Side-chain swaps in a nanobody against a bacterial DUF4326 protein

The target is a bacterial DUF4326 domain-containing protein: MPGYPVRIQRKRTKGWKMPPNTIYVGRPSKWGNPYKTGDKACDARCYRKELEWYLDKNSVISKKHEQILAGLKKLKGKNLACWCPLDSPCHADILLEIANRG

The starting nanobody, numbered sequentially along its chain, is: QVQLVESGGGLVQAGDSLRVSCAGSGFTGSVRFMGWFRQAPGKEREFVASIFRRGDTDYADSVRGRFTISRDNAESMMYLQMNSLKPEDTAVYYCAALVDDDDDDDSLYGIEYWGQGTQVTVSS

The predicted pose of the binder on its target:
């Protein structure tokens, strides 16, 4: 999909720079994945469940629901960077999906 | 102070069943996740099973169909029923919890707690 934001793998190599229109969503940013099970697919599934729980209007209303919803609007249209290899599951894929729907 | 205390480990034969328990106390926030992890000598700690605040569960592929995680209705106890045990299930089994930080409105981070572990040994 031309123009659709993508996941970017952040690199440690000398000279690497964050592309424009890109937000880092790994630790220790507020979007970091708290789940560290040792299984990247499990970590991503856990992240999705928690994010969906906080976004569900039928959950107990909390300040966190409102802050997370507002934060997702700021991610819309932005590439999202983390350290995970592009061929591995990553919470950034979930953020891309949810922030850019609709 | 949050404490997680595992119990029920022991020595069993291959093919046997065993149930390990985790008693939790002192939580100051909502428990988002409780889970079992295991570590065999010389290996990294690996995920076994989890239960989320809504009651849905997840399992590592290596134990799916053999292990069942459950939680007491009072949510003070978590269990792992381990059936059809194999020698490769031998490990120290750890209980872990992720708890909401009551002062953090802005992120999905939480506070991570770990138990001390209980040894499960499966002989051939």

All structures and effects described here come from computation, not from laboratory measurement.

The first variant swaps the binder's Arg32 to Asn and Asp56 to Gln. Predicted affinity falls sharply. In the starting design, Arg32 in CDR1 forms a salt bridge with target Glu50, and Asp56 in CDR2 forms one with target Lys49. Neutral amides cannot replace those charge pairs, which may be why the variant finds no reliable binding position. The starting design remains the baseline.

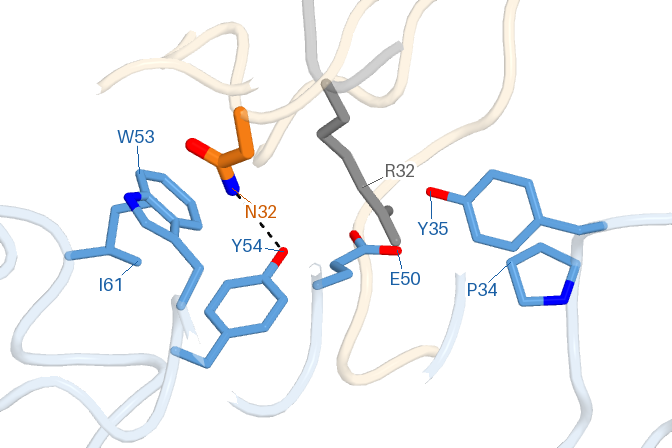
Arg32 to Asn, with the old side chain in gray, the new one in orange, and target residues including Tyr35 and Glu50 in blue. Throughout, dashed lines are the polar contacts of just the one model drawn; the text counts only contacts that most of the models share.

Swapping Phe52 to Ile, Asp104 to Asn and Gly110 to Val gives a large predicted loss. Phe52 in CDR2 rests against target Tyr35, Cys46 and Lys49. In CDR3, Asp104 makes a backbone hydrogen bond to target Lys64, and Gly110 grazes target Pro34. Losing the aromatic ring is a plausible cost, but the new complex is too uncertain to show it.

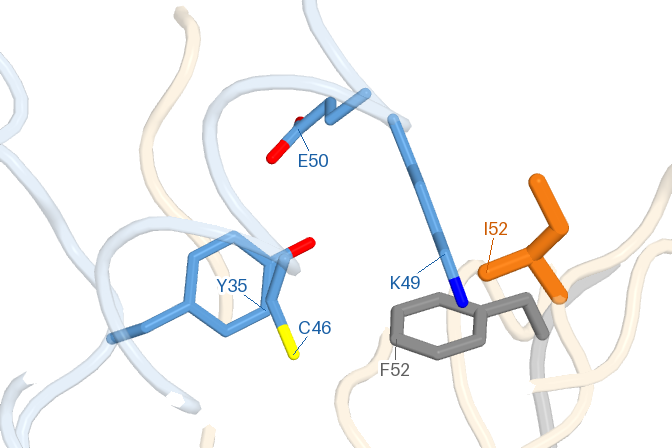
Phe52 to Ile beside target Tyr35, Cys46, Lys49 and Glu50.

With Asp104 to Thr, Leu108 to Glu and Tyr109 to Leu, all in CDR3, the binder comes out far behind in the prediction. Leu108 normally sits among target Tyr47, Leu51, Tyr54 and Ile68, while Tyr109 lies along the target loop from Arg27 to Pro34. No dependable structure emerges, though placing a charge in leucine's hydrophobic site is a likely liability.

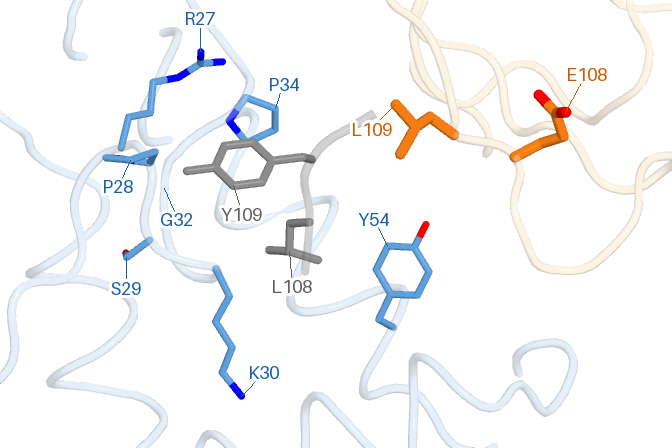
Tyr109 to Leu and Leu108 to Glu, laid onto the baseline's pose, with target Arg27, Lys30, Pro34 and Tyr54.

The combination of Phe33 to Leu, Asp105 to Ala and Tyr109 to Gly is expected to hurt badly. Phe33 in CDR1 meets target Tyr35, Asp105 in CDR3 meets target Lys63, and Tyr109 hydrogen bonds to the target backbone at Pro28, Ser29 and Gly32. Shrinking all three may remove too much surface at once, and the variant cannot be placed with confidence.

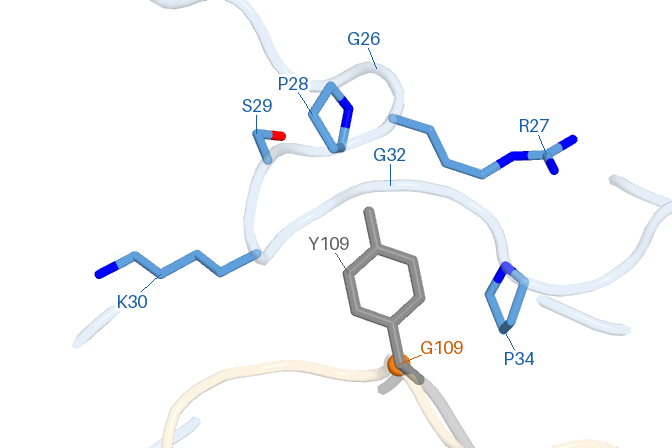
Tyr109 to Gly beside target Arg27, Pro28, Ser29 and Gly32.

Changing Phe33 to Trp and Asp105 to Tyr is predicted to be neutral. The new residues keep the same target partners, Tyr35 and Lys63 respectively. Elsewhere, binder Asp106 settles against target Lys30, while binder Asp100 comes near the like charge of target Glu50. Both sites appear to have room for larger side chains, but the baseline is unchanged.

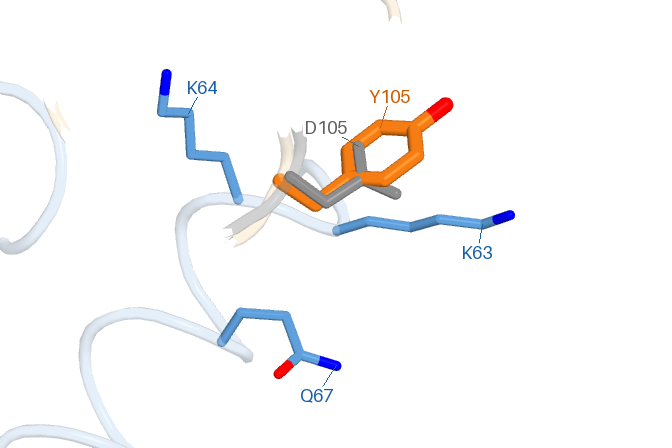
Asp105 to Tyr near target Lys63, Lys64 and Gln67.

Next come Asp106 to Thr, Leu108 to Phe and Tyr109 to Phe, and predicted affinity drops steeply. Asp106 only brushes target Lys30 and Gln67 in the baseline. A rigid ring may fit poorly where Leu108 sits, and Phe109 lacks tyrosine's hydrogen-bonding hydroxyl. Without a trustworthy complex, these possibilities remain open.

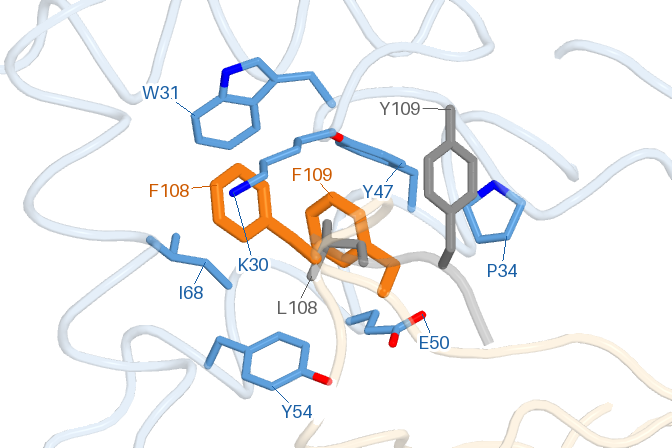
Tyr109 to Phe and Leu108 to Phe among target Lys30, Trp31, Tyr47 and Tyr54.

A variant with Asp56 to Thr, Asp58 to Met and Asp106 to Thr is predicted to be strongly deleterious. The CDR2 acids Asp56 and Asp58 pair with Lys49 and Arg45, a turn apart on a target helix. Taking away both partners of this positive patch could explain why no convincing binding mode is found.

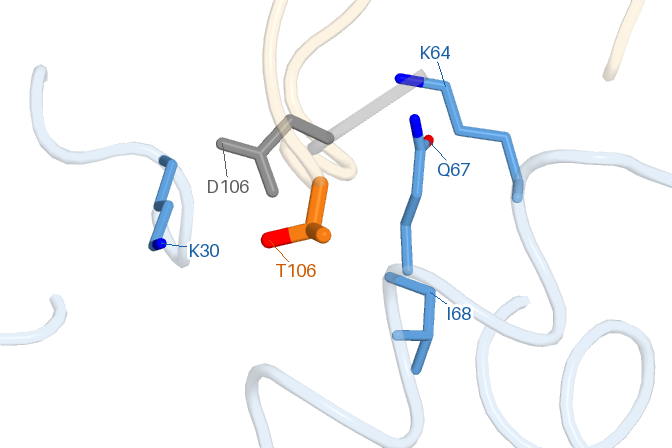
Asp106 to Thr with target Lys30, Lys64, Gln67 and Ile68.

Swapping Arg54 to Pro, Leu108 to Phe and Tyr109 to Ala brings a heavy predicted loss. Arg54 in CDR2 lies against target Trp53 and makes polar contacts with target Asp56 and Ser59. Proline may distort that loop while the other swaps reshape the packing face of CDR3, but the new contacts cannot be reliably modelled.

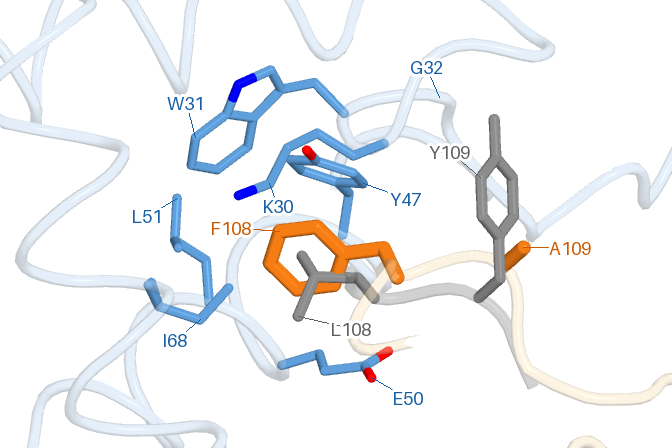
Leu108 to Phe and Tyr109 to Ala near target Trp31, Tyr47, Leu51 and Ile68.

Phe33 to Trp and Asp105 to Tyr return, now with Asp100 to Glu. Predicted affinity rises. Glu100 in CDR3 keeps the hydrogen bond to target Tyr54 and adds a salt bridge to target Lys64, despite lying near target Glu50. Since the other two swaps are neutral as a pair, the gain in this setting traces to Glu100, whose extra methylene probably provides the needed reach. All three swaps enter the baseline.

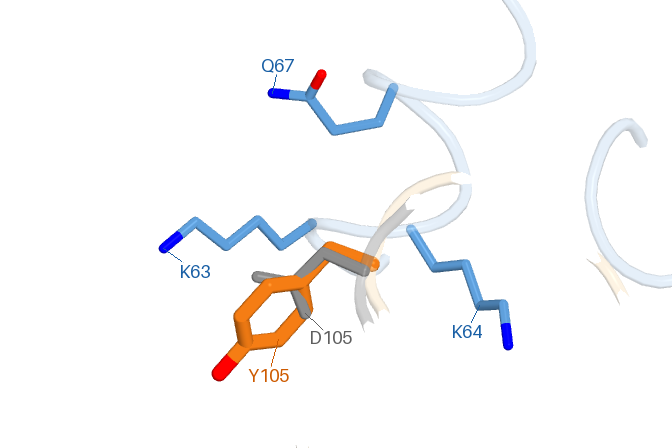
Asp105 to Tyr alongside target Lys63, Lys64 and Gln67.

The variant with Arg54 to Ser and Ile111 to Phe comes out ahead in the prediction. Ser54 retains only a trace of arginine's contact with target Trp53, and position 111 in CDR3 has no consistent partner before or after. Two like-charge encounters disappear: binder Arg64 with target Arg45, and binder Glu100 with target Glu50. That relief may contribute, but contacts at the swapped sites do not explain the gain. Both swaps are carried forward.

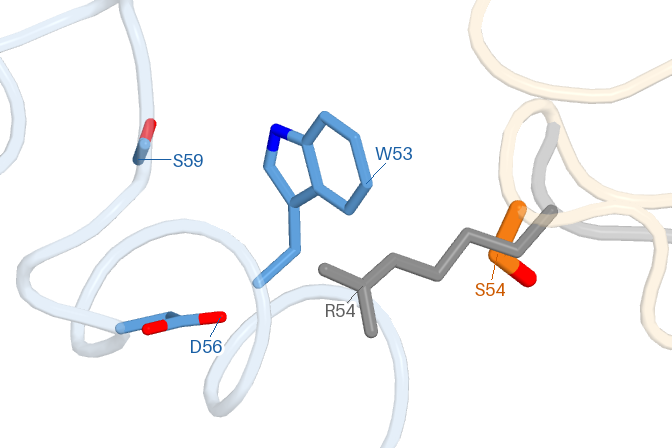
Arg54 to Ser beside target Trp53, Asp56 and Ser59.

With Trp33 to Ile, Arg53 to Met and Ser107 to Met, predicted affinity falls a long way. Arg53 in CDR2 engages target Glu50, Trp53 and Tyr54, whereas Met53 holds none of them, and Ile33 hardly reaches target Tyr35. Met107 in CDR3 picks up target Trp31, Gln67 and Ile68, but the binder shifts and its Arg32 also leaves target Glu50. The added packing apparently cannot repay these losses.

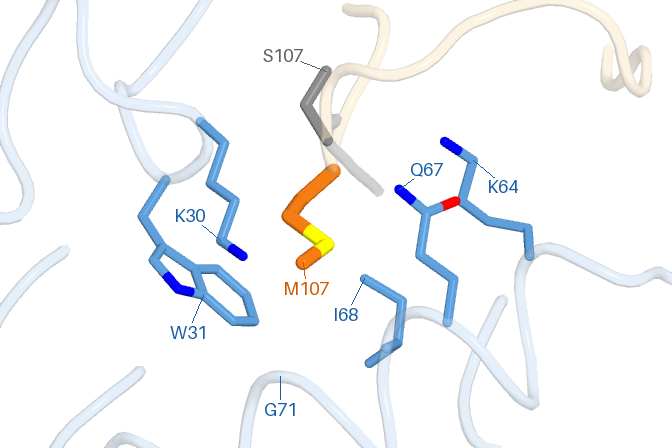
Ser107 to Met among target Lys30, Trp31, Gln67 and Ile68.

Pairing Trp33 to Gln with Tyr109 to Trp is expected to hurt severely. The first swap removes an aromatic neighbor of target Tyr35, and the second puts a bulkier ring where Tyr109 hydrogen bonds to the backbone of target Ser29 and Gly32. Either could disturb the fit, and the variant has no well-defined position on the target.

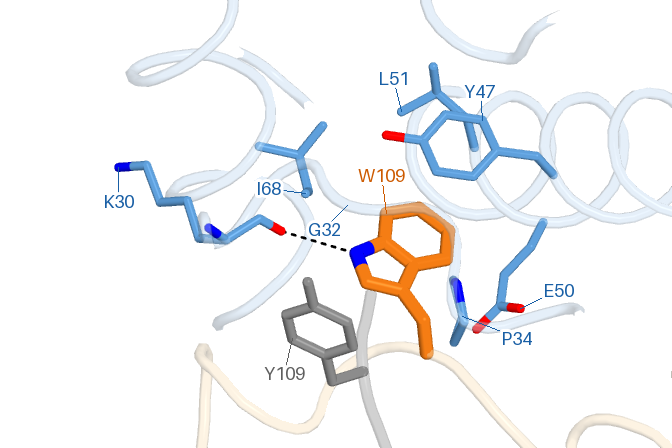
Tyr109 to Trp with target Lys30, Gly32, Pro34 and Tyr47.

Ser54 to Arg and Glu100 to Asp restore two starting residues, alongside Tyr105 to Glu. The result is a large predicted loss. In the baseline, Glu100 bridges to target Lys64 and Tyr105 leans on target Lys63 and Gln67. Shortening residue 100 may break that bridge, consistent with the earlier comparison, although this complex is too uncertain to assign blame.

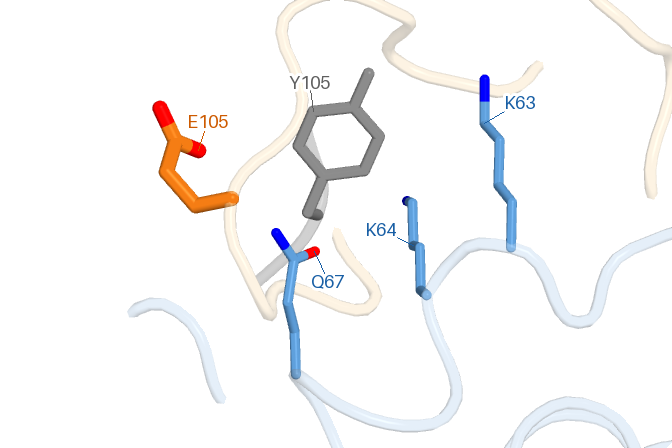
Tyr105 to Glu near target Lys63, Lys64 and Gln67.

Swapping Asp56 to Phe and Ser107 to Leu leaves the binder far behind in the prediction. Phe56 still touches target Lys49 but cannot form a salt bridge, and binder Arg53 loses its bridge to target Glu50. Leu107 reaches target Trp31, Tyr47, Tyr54 and Ile68, largely the site that binder Leu108 already uses. Extra hydrophobic contact again seems a poor exchange for charge pairs.

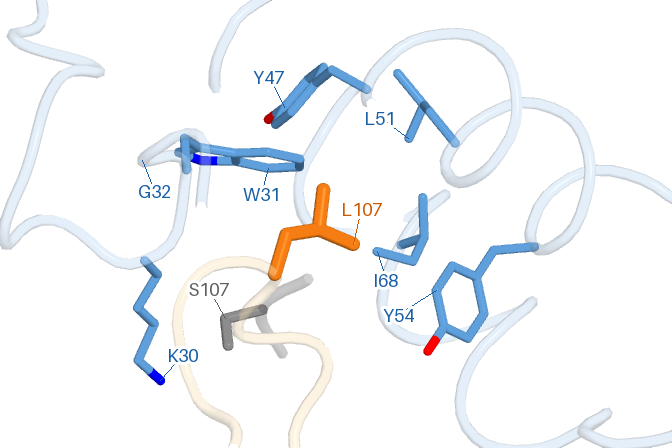
Ser107 to Leu among target Trp31, Tyr47, Tyr54 and Ile68.

Together, Arg32 to Leu, Phe52 to Tyr and Glu100 to Ser are predicted to be highly deleterious. They remove the charges that pair with target Glu50 and Lys64, and add a hydroxyl to the ring lying on target Cys46 and Lys49. The missing salt bridges are reasonable suspects, but there is no reliable structure to check.

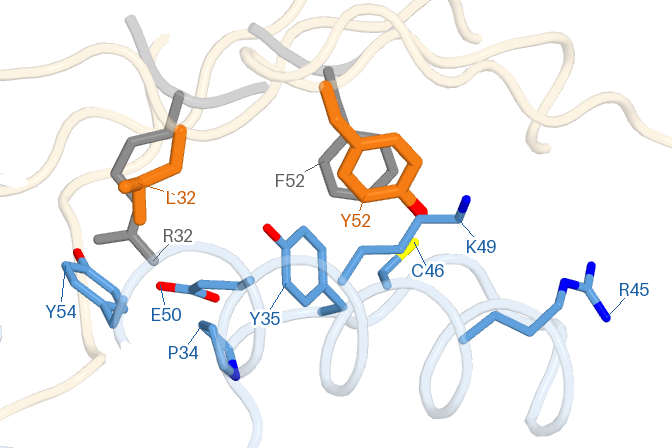
Phe52 to Tyr and Arg32 to Leu beside target Tyr35, Cys46, Lys49 and Glu50.

Another variant combines Val99 to Ile, Tyr109 to Glu and Glu112 to Phe in CDR3, for a predicted gain. Glu112 only skims target Lys36 in the baseline, whereas Phe112 spreads over target Tyr35, Lys36 and Thr37. Ile99, like valine, has no steady partner, and Glu109 gives up tyrosine's packing and hydrogen bonds. Meanwhile binder Leu108 gains contact with target Trp31 and a backbone hydrogen bond with target Lys30, and binder Trp33 reaches target Cys46. These additions plausibly outweigh the losses, so even a residue as well connected as Tyr109 can be replaceable. This variant becomes the baseline.

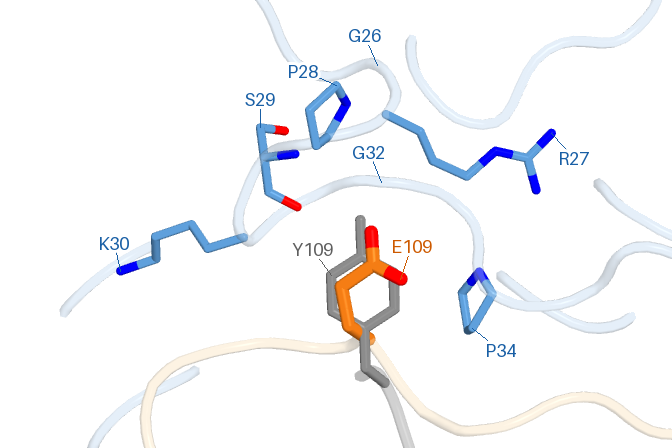
Tyr109 to Glu beside target Arg27, Ser29, Lys30, Gly32 and Pro34.

After swapping Phe52 to Ile and Asp106 to Phe, predicted affinity plunges. Ile52 touches target Trp53 in place of Cys46 and Lys49. Phe106 gains packing against target Trp31, Gln67 and Ile68, but forfeits the salt bridge that Asp106 now makes with target Lys30. Binder Arg53 also loses its bridge to target Glu50, suggesting that the damage spreads beyond the swapped sites.

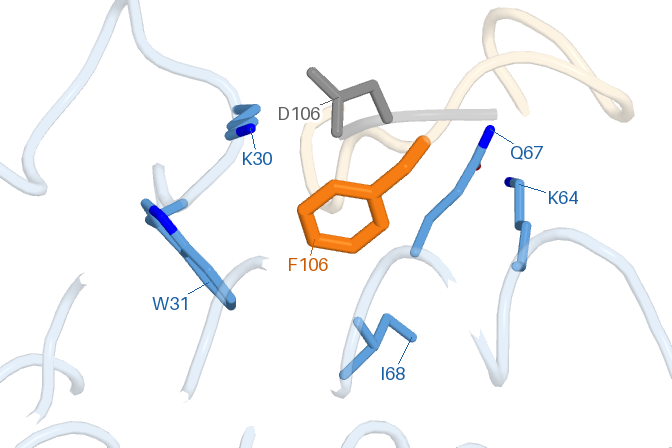
Asp106 to Phe among target Lys30, Trp31, Gln67 and Ile68.

Phe52 to Met, Tyr105 to Glu and Glu109 to Ser leave predicted affinity about level. Met52 lies against target Lys49 and Glu50, so a flexible, unbranched side chain may stand in for the ring. Positions 105 and 109 make only glancing contacts before and after, which fits their tolerance here. The baseline stays.

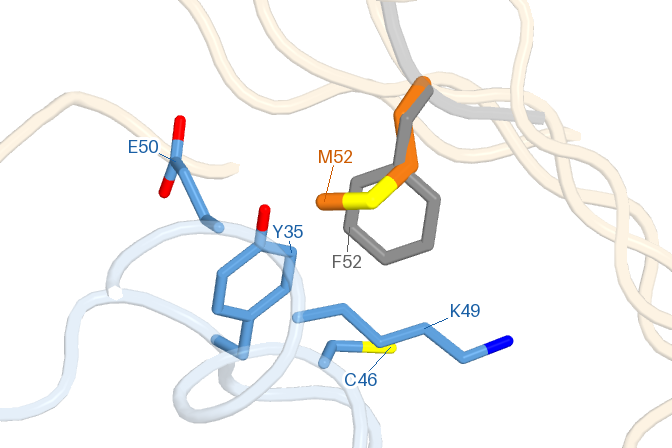
Phe52 to Met beside target Tyr35, Cys46, Lys49 and Glu50.

The set of Trp33 to Phe, Glu109 to Gly and Phe111 to Ser comes out roughly even in the prediction. Phe33 keeps target Tyr35 and Cys46 as neighbors, and positions 109 and 111 have little contact to lose. Binder Arg53 drops its salt bridge to target Glu50 while binder Arg32 packs closer to that residue, perhaps compensating. These swaps are not kept.

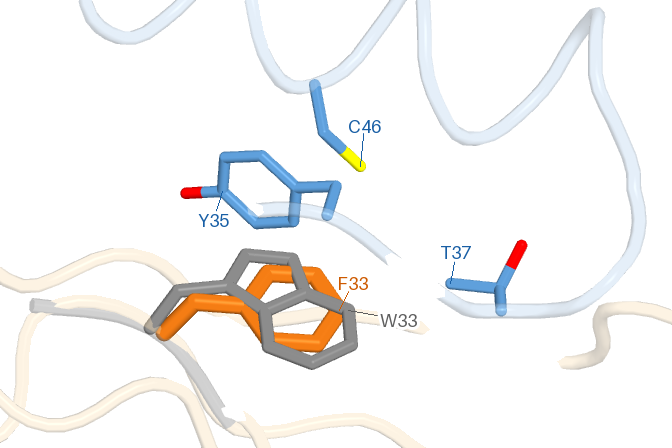
Trp33 to Phe near target Tyr35, Thr37 and Cys46.

The best design is therefore the baseline carrying Phe33 to Trp, Arg54 to Ser, Val99 to Ile, Asp100 to Glu, Asp105 to Tyr, Tyr109 to Glu, Ile111 to Phe and Glu112 to Phe. It comes out far ahead of the start in the prediction, with a confidently modelled interface.

Its sequence is: QVQLVESGGGLVQAGDSLRVSCAGSGFTGSVRWMGWFRQAPGKEREFVASIFRSGDTDYADSVRGRFTISRDNAESMMYLQMNSLKPEDTAVYYCAALIEDDDDYDSLEGFFYWGQGTQVTVSS

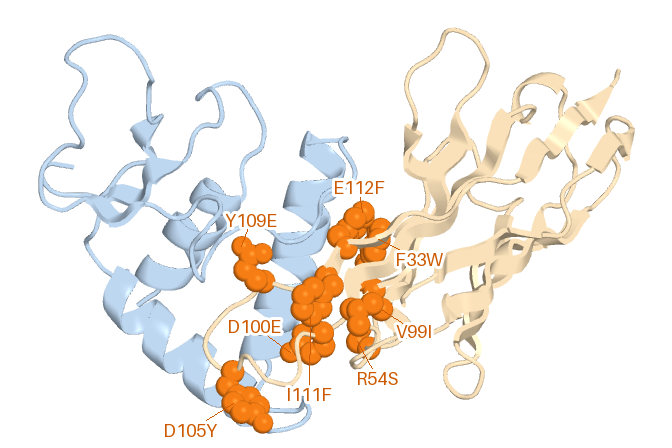
The whole final complex, with the target in pale blue, the binder in pale orange, and side chains that differ from the start as orange spheres.

Against this target, the predictions favor a binder that matches the surface charges. Binder Arg32 and Arg53 face target Glu50, while binder Asp56, Asp58 and Asp106 meet target Lys49, Arg45 and Lys30 respectively. The best-isolated preference is for Glu over Asp at binder position 100, where it reaches target Lys64.

They also favor hydrophobic side chains at particular binder positions: an aromatic at 33 against target Tyr35, Phe or possibly Met at 52 against target Lys49, Leu at 108 among target Trp31, Tyr47, Tyr54 and Ile68, and Phe at 112 over target Tyr35 to Thr37. Binder Phe37, Phe47, Leu98 and Trp114 add packing but are never varied. In the final setting, binder positions 105, 109 and 111 accept quite different residues, although every variant that replaces Tyr109 without Ile99 and Phe112 falls far behind.

The predictions disfavor variants that strip several charge pairs, put Ile at 52, put Glu or Phe at 108, or add bulky hydrophobic residues at 106 or 107 while giving up salt bridges. Because these swaps all come in combinations, each warning describes a pattern and does not establish the effect of a single residue.